Target, carbonic anhydrase: MKSACLLLLATVLVWSGCTSTRQEYSARPSYITQTHETQSAVTPPQALEMLKQGNERFASGHSLHRNLREQVKRTSAHQYPYAAVVSCIDSRAPAELIFDQGIGDIFNARIAGNIINDDILGSLEYSTKVAGAKLILVVGHTGCGAVGAACDGTKMGHITELLAHIQPAVEAVKTPPGEDRSSKNQSFVDKVAEDNVVVSMETIRSRSSILNDLINRGDVALVGAMYDVKTGRVRFLVSPSAAR

Starting minibinder: GVEEMLKRLEGMNDEELADAAMMAMEILDDRLIEAEEAEDPDEEEIEEIRSQQKQAAKFYYETLEEIAAAQ

Every structure and outcome here is a computer prediction, with nothing measured in a laboratory.

## Variant 1

The binder is altered by p.Asp30Ile, removing a helix 2 salt bridge to target Arg74. Its predicted grip is thereby loosened relative to the incumbent, the best design so far and here the starting one. No reliable binding arrangement emerges, probably because isoleucine cannot pair with arginine's charge.

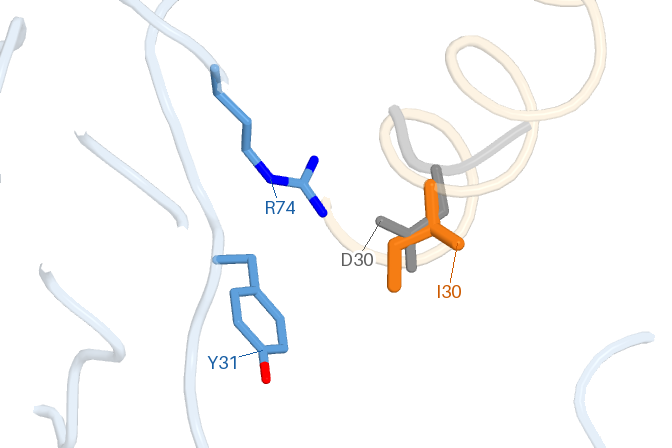
The p.Asp30Ile edit, with the old side chain gray, the new one orange, and target Tyr31 and Arg74 blue. Here and below, any dashes link polar atoms that lie close in one sampled model; the text goes by what most predictions agree on, which may be fewer bonds.

## Variant 2

This variant combines p.Ala24Gly and p.Tyr61Leu. Ala24, in helix 2, meets target Val12. Tyr61, in helix 3, hydrogen-bonds to the target's Thr38 backbone and lies against its Ala41, Val42, Gln46 and Met50.

Our model suggests that the pair hinders recognition, leaving the binder's placement uncertain. Glycine can destabilize helices and leucine lacks tyrosine's ring and hydroxyl, so either could be responsible.

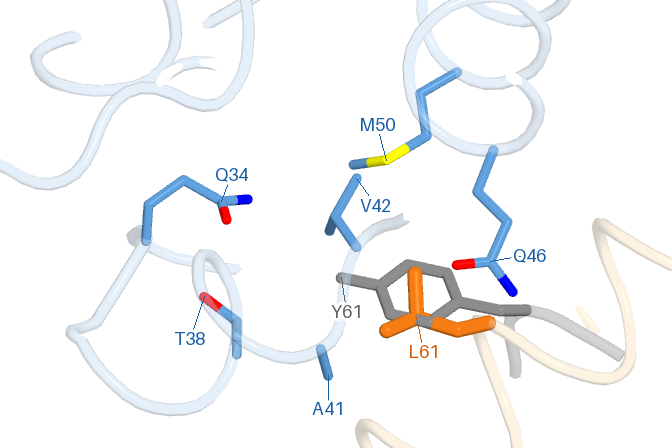
The p.Tyr61Leu edit with target Thr38, Ala41, Val42, Gln46 and Met50.

## Variant 3

In helix 3, p.Gln52Glu changes a neighbor of target Leu8, and p.Ala68Leu a neighbor of target Glu49. Predicted affinity stands below the incumbent's, with no dependable docking. Charge beside a greasy residue may be costly, as may greasy bulk beside an acid.

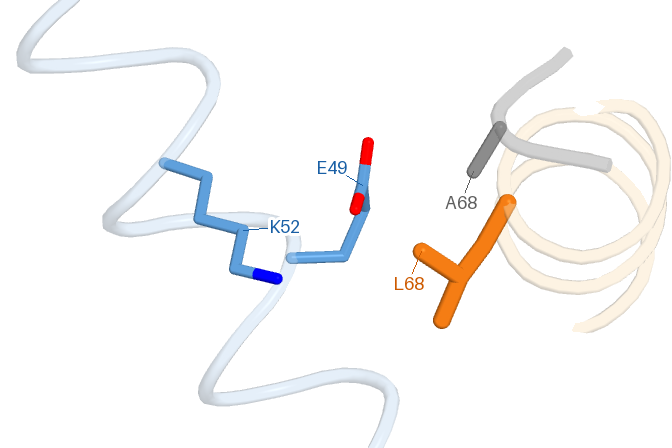
The p.Ala68Leu edit with target Glu49 and Lys52.

## Variant 4

The edits p.Gln53Tyr and p.Lys54Glu replace helix 3 residues that both touch target Glu37. The binder's modelled grip loosens, and its position becomes doubtful. Glu54 might repel the target's acid, or Tyr53 might crowd it.

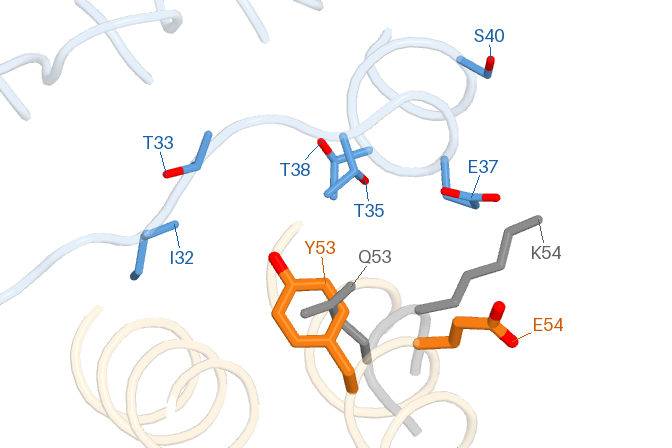
The p.Gln53Tyr and p.Lys54Glu edits with target Thr35, Glu37 and Thr38.

## Variant 5

At the binder's tip, p.Gly1Asp replaces a residue that only grazes target Val14. Our model suggests that recognition is essentially unaffected, so the incumbent stays. Asp1 remains peripheral, which probably explains the tolerance, although binder Ile27 loses contact with target Leu13.

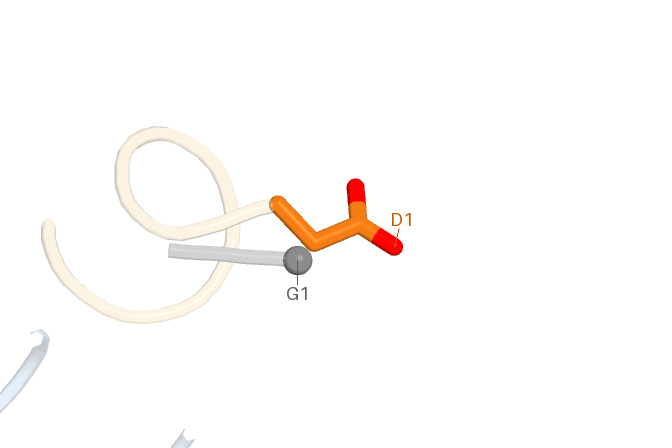
The p.Gly1Asp edit, with no target residue near enough to draw.

## Variant 6

In helix 1, p.Leu6Ile changes a side chain resting against the target's Leu6 and Leu7. Computed affinity stands about level with the incumbent's, and the edit is not kept. Ile6 retains only target Leu7, while binder Met12 gains target Thr21. Similar hydrophobic shapes seem interchangeable here.

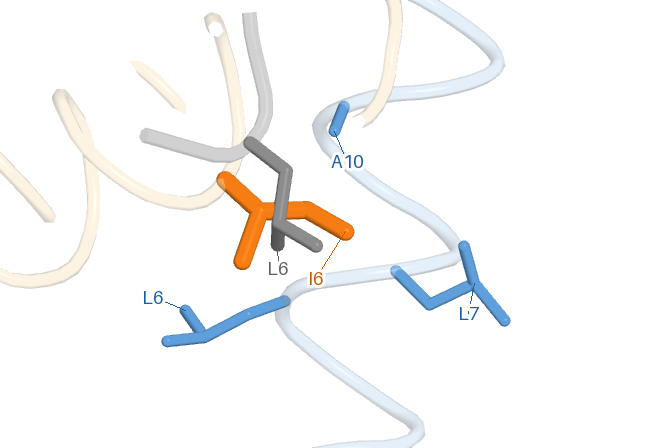
The p.Leu6Ile edit with target Leu6, Leu7 and Ala10.

## Variant 7

The binder is altered by p.Gln55Phe, where helix 3 meets target Leu8. Its predicted grip weakens, and no convincing complex forms. A leucine neighbor might seem to invite phenylalanine, but the rigid ring may not fit where flexible glutamine does.

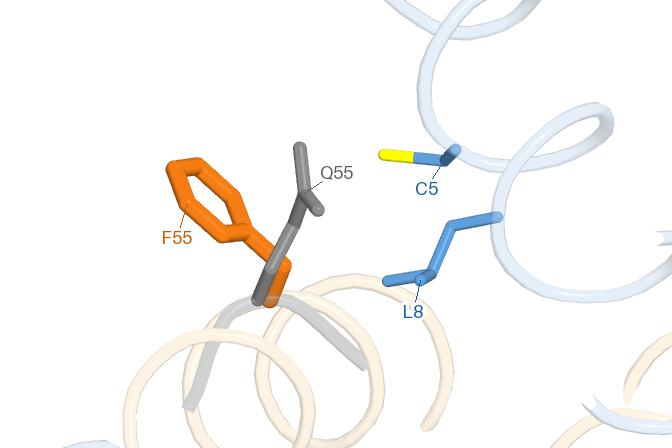
The p.Gln55Phe edit with target Cys5 and Leu8.

## Variant 8

Here p.Arg8Gln changes a helix 1 residue skimming target Thr19 and Ser20, while p.Tyr61Ile removes the ring bound along target Thr38 to Met50. Our model suggests poorer recognition, without a trustworthy placement. Together with variant 2, this points to Tyr61's ring and hydrogen bond, although neither variant isolates them.

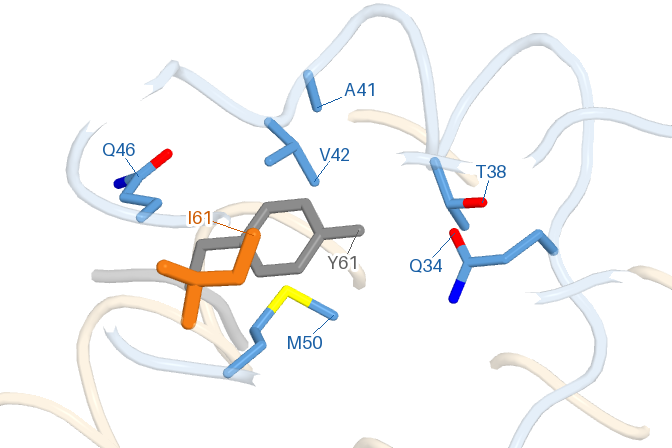
The p.Tyr61Ile edit with target Thr38, Ala41, Val42, Gln46 and Met50.

## Variant 9

The edit p.Val2Leu lengthens a helix 1 residue touching target Val14, and p.Glu62Ser shortens a helix 3 residue brushing target Gln46. Predicted affinity stands above the incumbent's, so both are carried forward.

Leu2 now nestles against target Leu7, Ala10 and Thr11, while Ser62 stays marginal. Better hydrophobic coverage is a plausible cause, though removing Glu62's charge may also contribute.

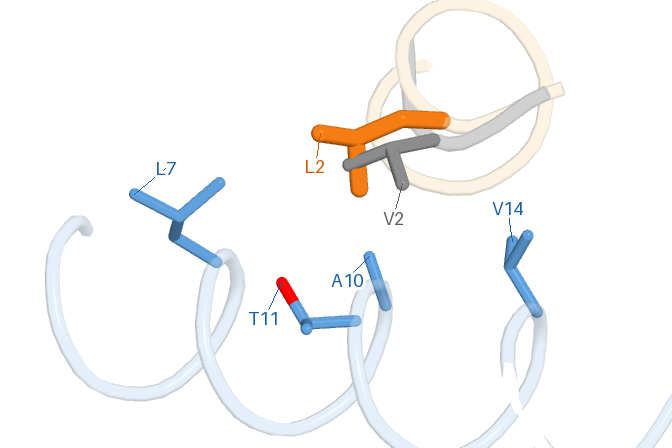
The p.Val2Leu edit with target Leu7, Ala10, Thr11 and Val14.

## Variant 10

The binder is altered by p.Leu64Tyr, at a helix 3 position lightly touching target Met50 and Gln53. Its predicted grip loosens greatly, no credible arrangement remains, and the edit is dropped. Tyrosine may be too large: light contact need not mean spare room.

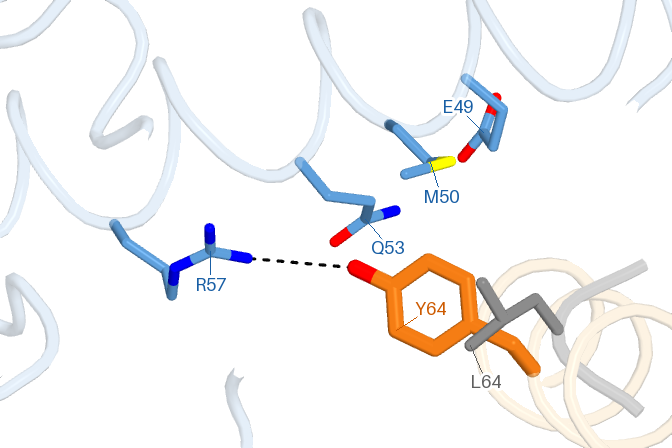
The p.Leu64Tyr edit with target Glu49, Met50, Gln53 and Arg57.

## Variant 11

In helix 2, p.Ile33Arg replaces a residue that, in the incumbent, only just reaches target Arg74. Our model suggests that it enhances recognition, and this variant becomes the incumbent.

Arg33 lies against target Arg74 and hydrogen-bonds to its backbone, apparently outweighing the repulsion between like charges, which binder Asp29 and Asp30 may soften. Elsewhere, binder Leu64 gains target Met50, while binder Met22 and Gln53 lose their packing against target Tyr31 and Glu37, respectively.

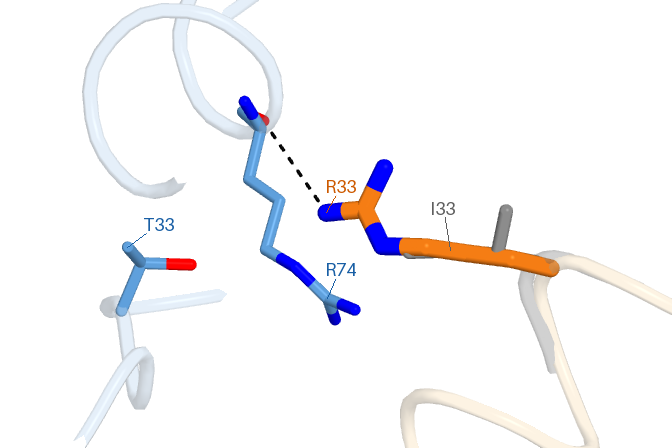
The p.Ile33Arg edit with target Thr33 and Arg74.

## Variant 12

This variant pairs p.Glu26Lys with p.Gln53Leu. Glu26, in helix 2, hydrogen-bonds to target Ser30 and touches target Tyr31 and Ile32, while binder Gln53 now hydrogen-bonds to target Thr35. Computed affinity rises above the incumbent's, and both edits are kept.

Both hydrogen bonds disappear: Lys26 merely skims the target's loop, and Leu53 leans on target Glu37. Binder Met22 regains target Tyr31 and binder Asp29 gains target Ile32, but binder Lys54 and Leu64 lose contacts. These mixed shifts do not clearly explain the gain.

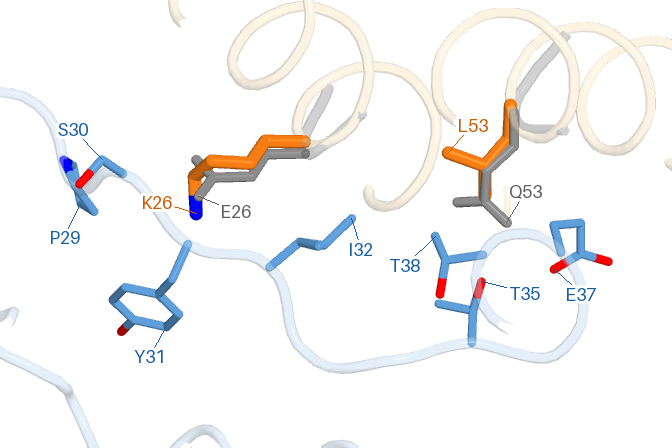
The p.Glu26Lys and p.Gln53Leu edits with target Ser30, Tyr31, Ile32, Thr35 and Glu37.

## Variant 13

The binder is altered by p.Leu6Phe, beside target Leu6, and p.Leu53Lys, beside target Glu37. Its modelled grip slackens, so the incumbent stays.

Yet Phe6 reaches target Ser3, Leu6 and Leu7, and Lys53 forms a hydrogen bond to target Thr35 and a salt bridge to target Glu37. These attractive contacts do not account for the decline, and neither edit can be singled out.

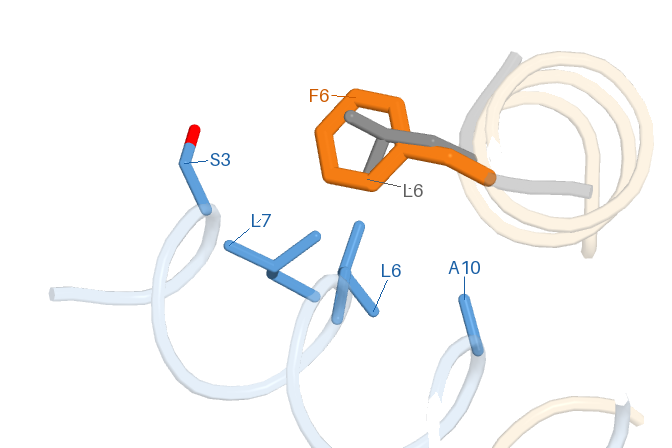
The p.Leu6Phe edit with target Ser3, Leu6, Leu7 and Ala10.

## Variant 14

In helix 2, p.Ala21Ser adds a hydroxyl to a residue touching target Leu9. Our model suggests little effect on recognition, and the edit is not retained. Ser21 preserves the contact, so smallness may suffice here.

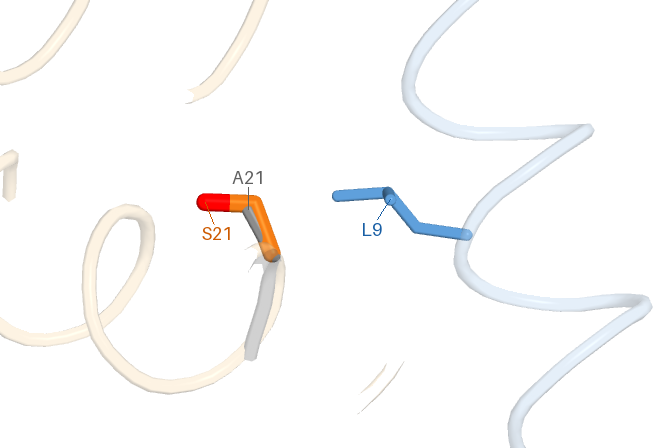
The p.Ala21Ser edit with target Leu9.

## Variant 15

The edit p.Met5Leu changes a helix 1 residue against target Ala10, Leu13 and Val14, while p.Arg31Lys changes a helix 2 residue against target Trp15. Predicted affinity stays about level, leaving the incumbent in place. Both replacements keep those partners, presumably because they conserve hydrophobicity and a long, positive side chain, respectively.

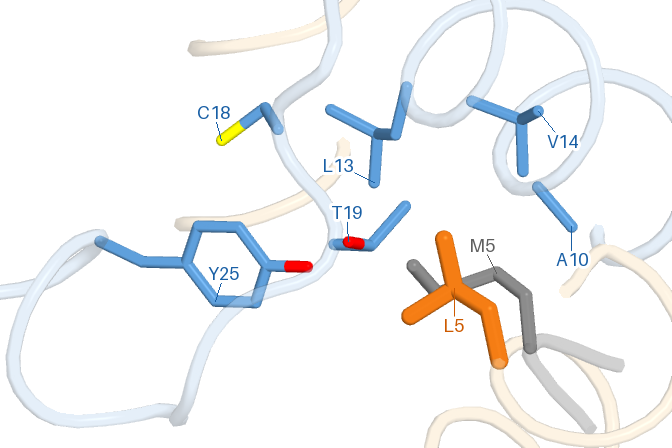
The p.Met5Leu edit with target Ala10, Leu13 and Val14.

## Variant 16

The binder is altered by p.Leu6Val, beside target Leu6, and p.Asp19Phe, where helix 2 meets target Tyr25. Its predicted grip stays much as it was, and neither edit is adopted. Val6 shifts to target Leu7, while Phe19 only brushes target Ser26, Arg28 and Pro29, apparently finding no pocket.

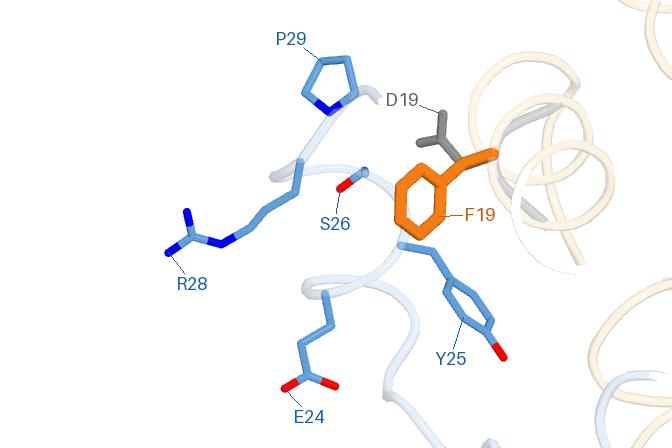
The p.Asp19Phe edit with target Tyr25, Ser26, Arg28 and Pro29.

## What the predictions favor

The best design is variant 12, carrying p.Val2Leu, p.Glu26Lys, p.Ile33Arg, p.Gln53Leu and p.Glu62Ser. It is predicted to bind far better than the start, with a confidently modelled interface.

Final sequence: GLEEMLKRLEGMNDEELADAAMMAMKILDDRLREAEEAEDPDEEEIEEIRSQLKQAAKFYYSTLEEIAAAQ

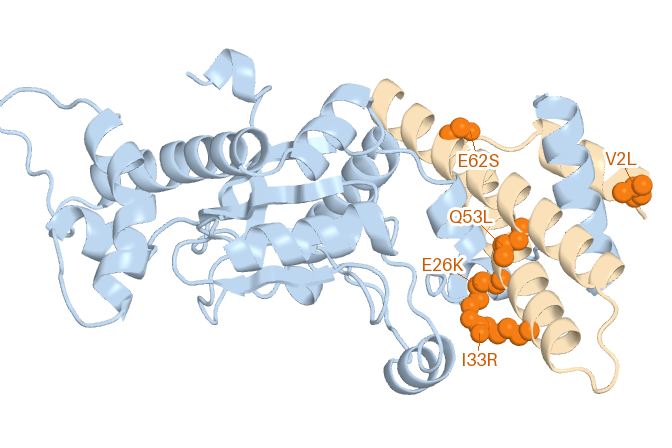
The final complex, with the target pale blue, the binder pale orange and the changed side chains as orange spheres.

The predictions favor covering the target's greasy helix, Cys5 to Trp15, with hydrophobic binder residues: Leu2, Met5, Leu6, Leu9, Ile27, Leu28 and Phe59, alongside small residues at 21 and 24. Conservative swaps at 5, 6, 21 and 31 appear tolerated. Binder Met22 and Met25 cover the target's loop around Ile32.

At target Arg74, the models favor acidic binder Asp29 and Asp30, with Arg33 alongside. In helix 3, they support keeping Arg50 paired with target Glu37, Glu65 hydrogen-bonded to target Gln46, and tyrosine at 61, although several of these contacts are never tested alone.

The clearest things to avoid are isoleucine at binder position 30, phenylalanine at 55 and especially tyrosine at 64. Paired edits also caution against aliphatic replacements for Tyr61 and added acids at 52 or 54. Extra bulk, or even a new salt bridge, does not guarantee stronger predicted binding.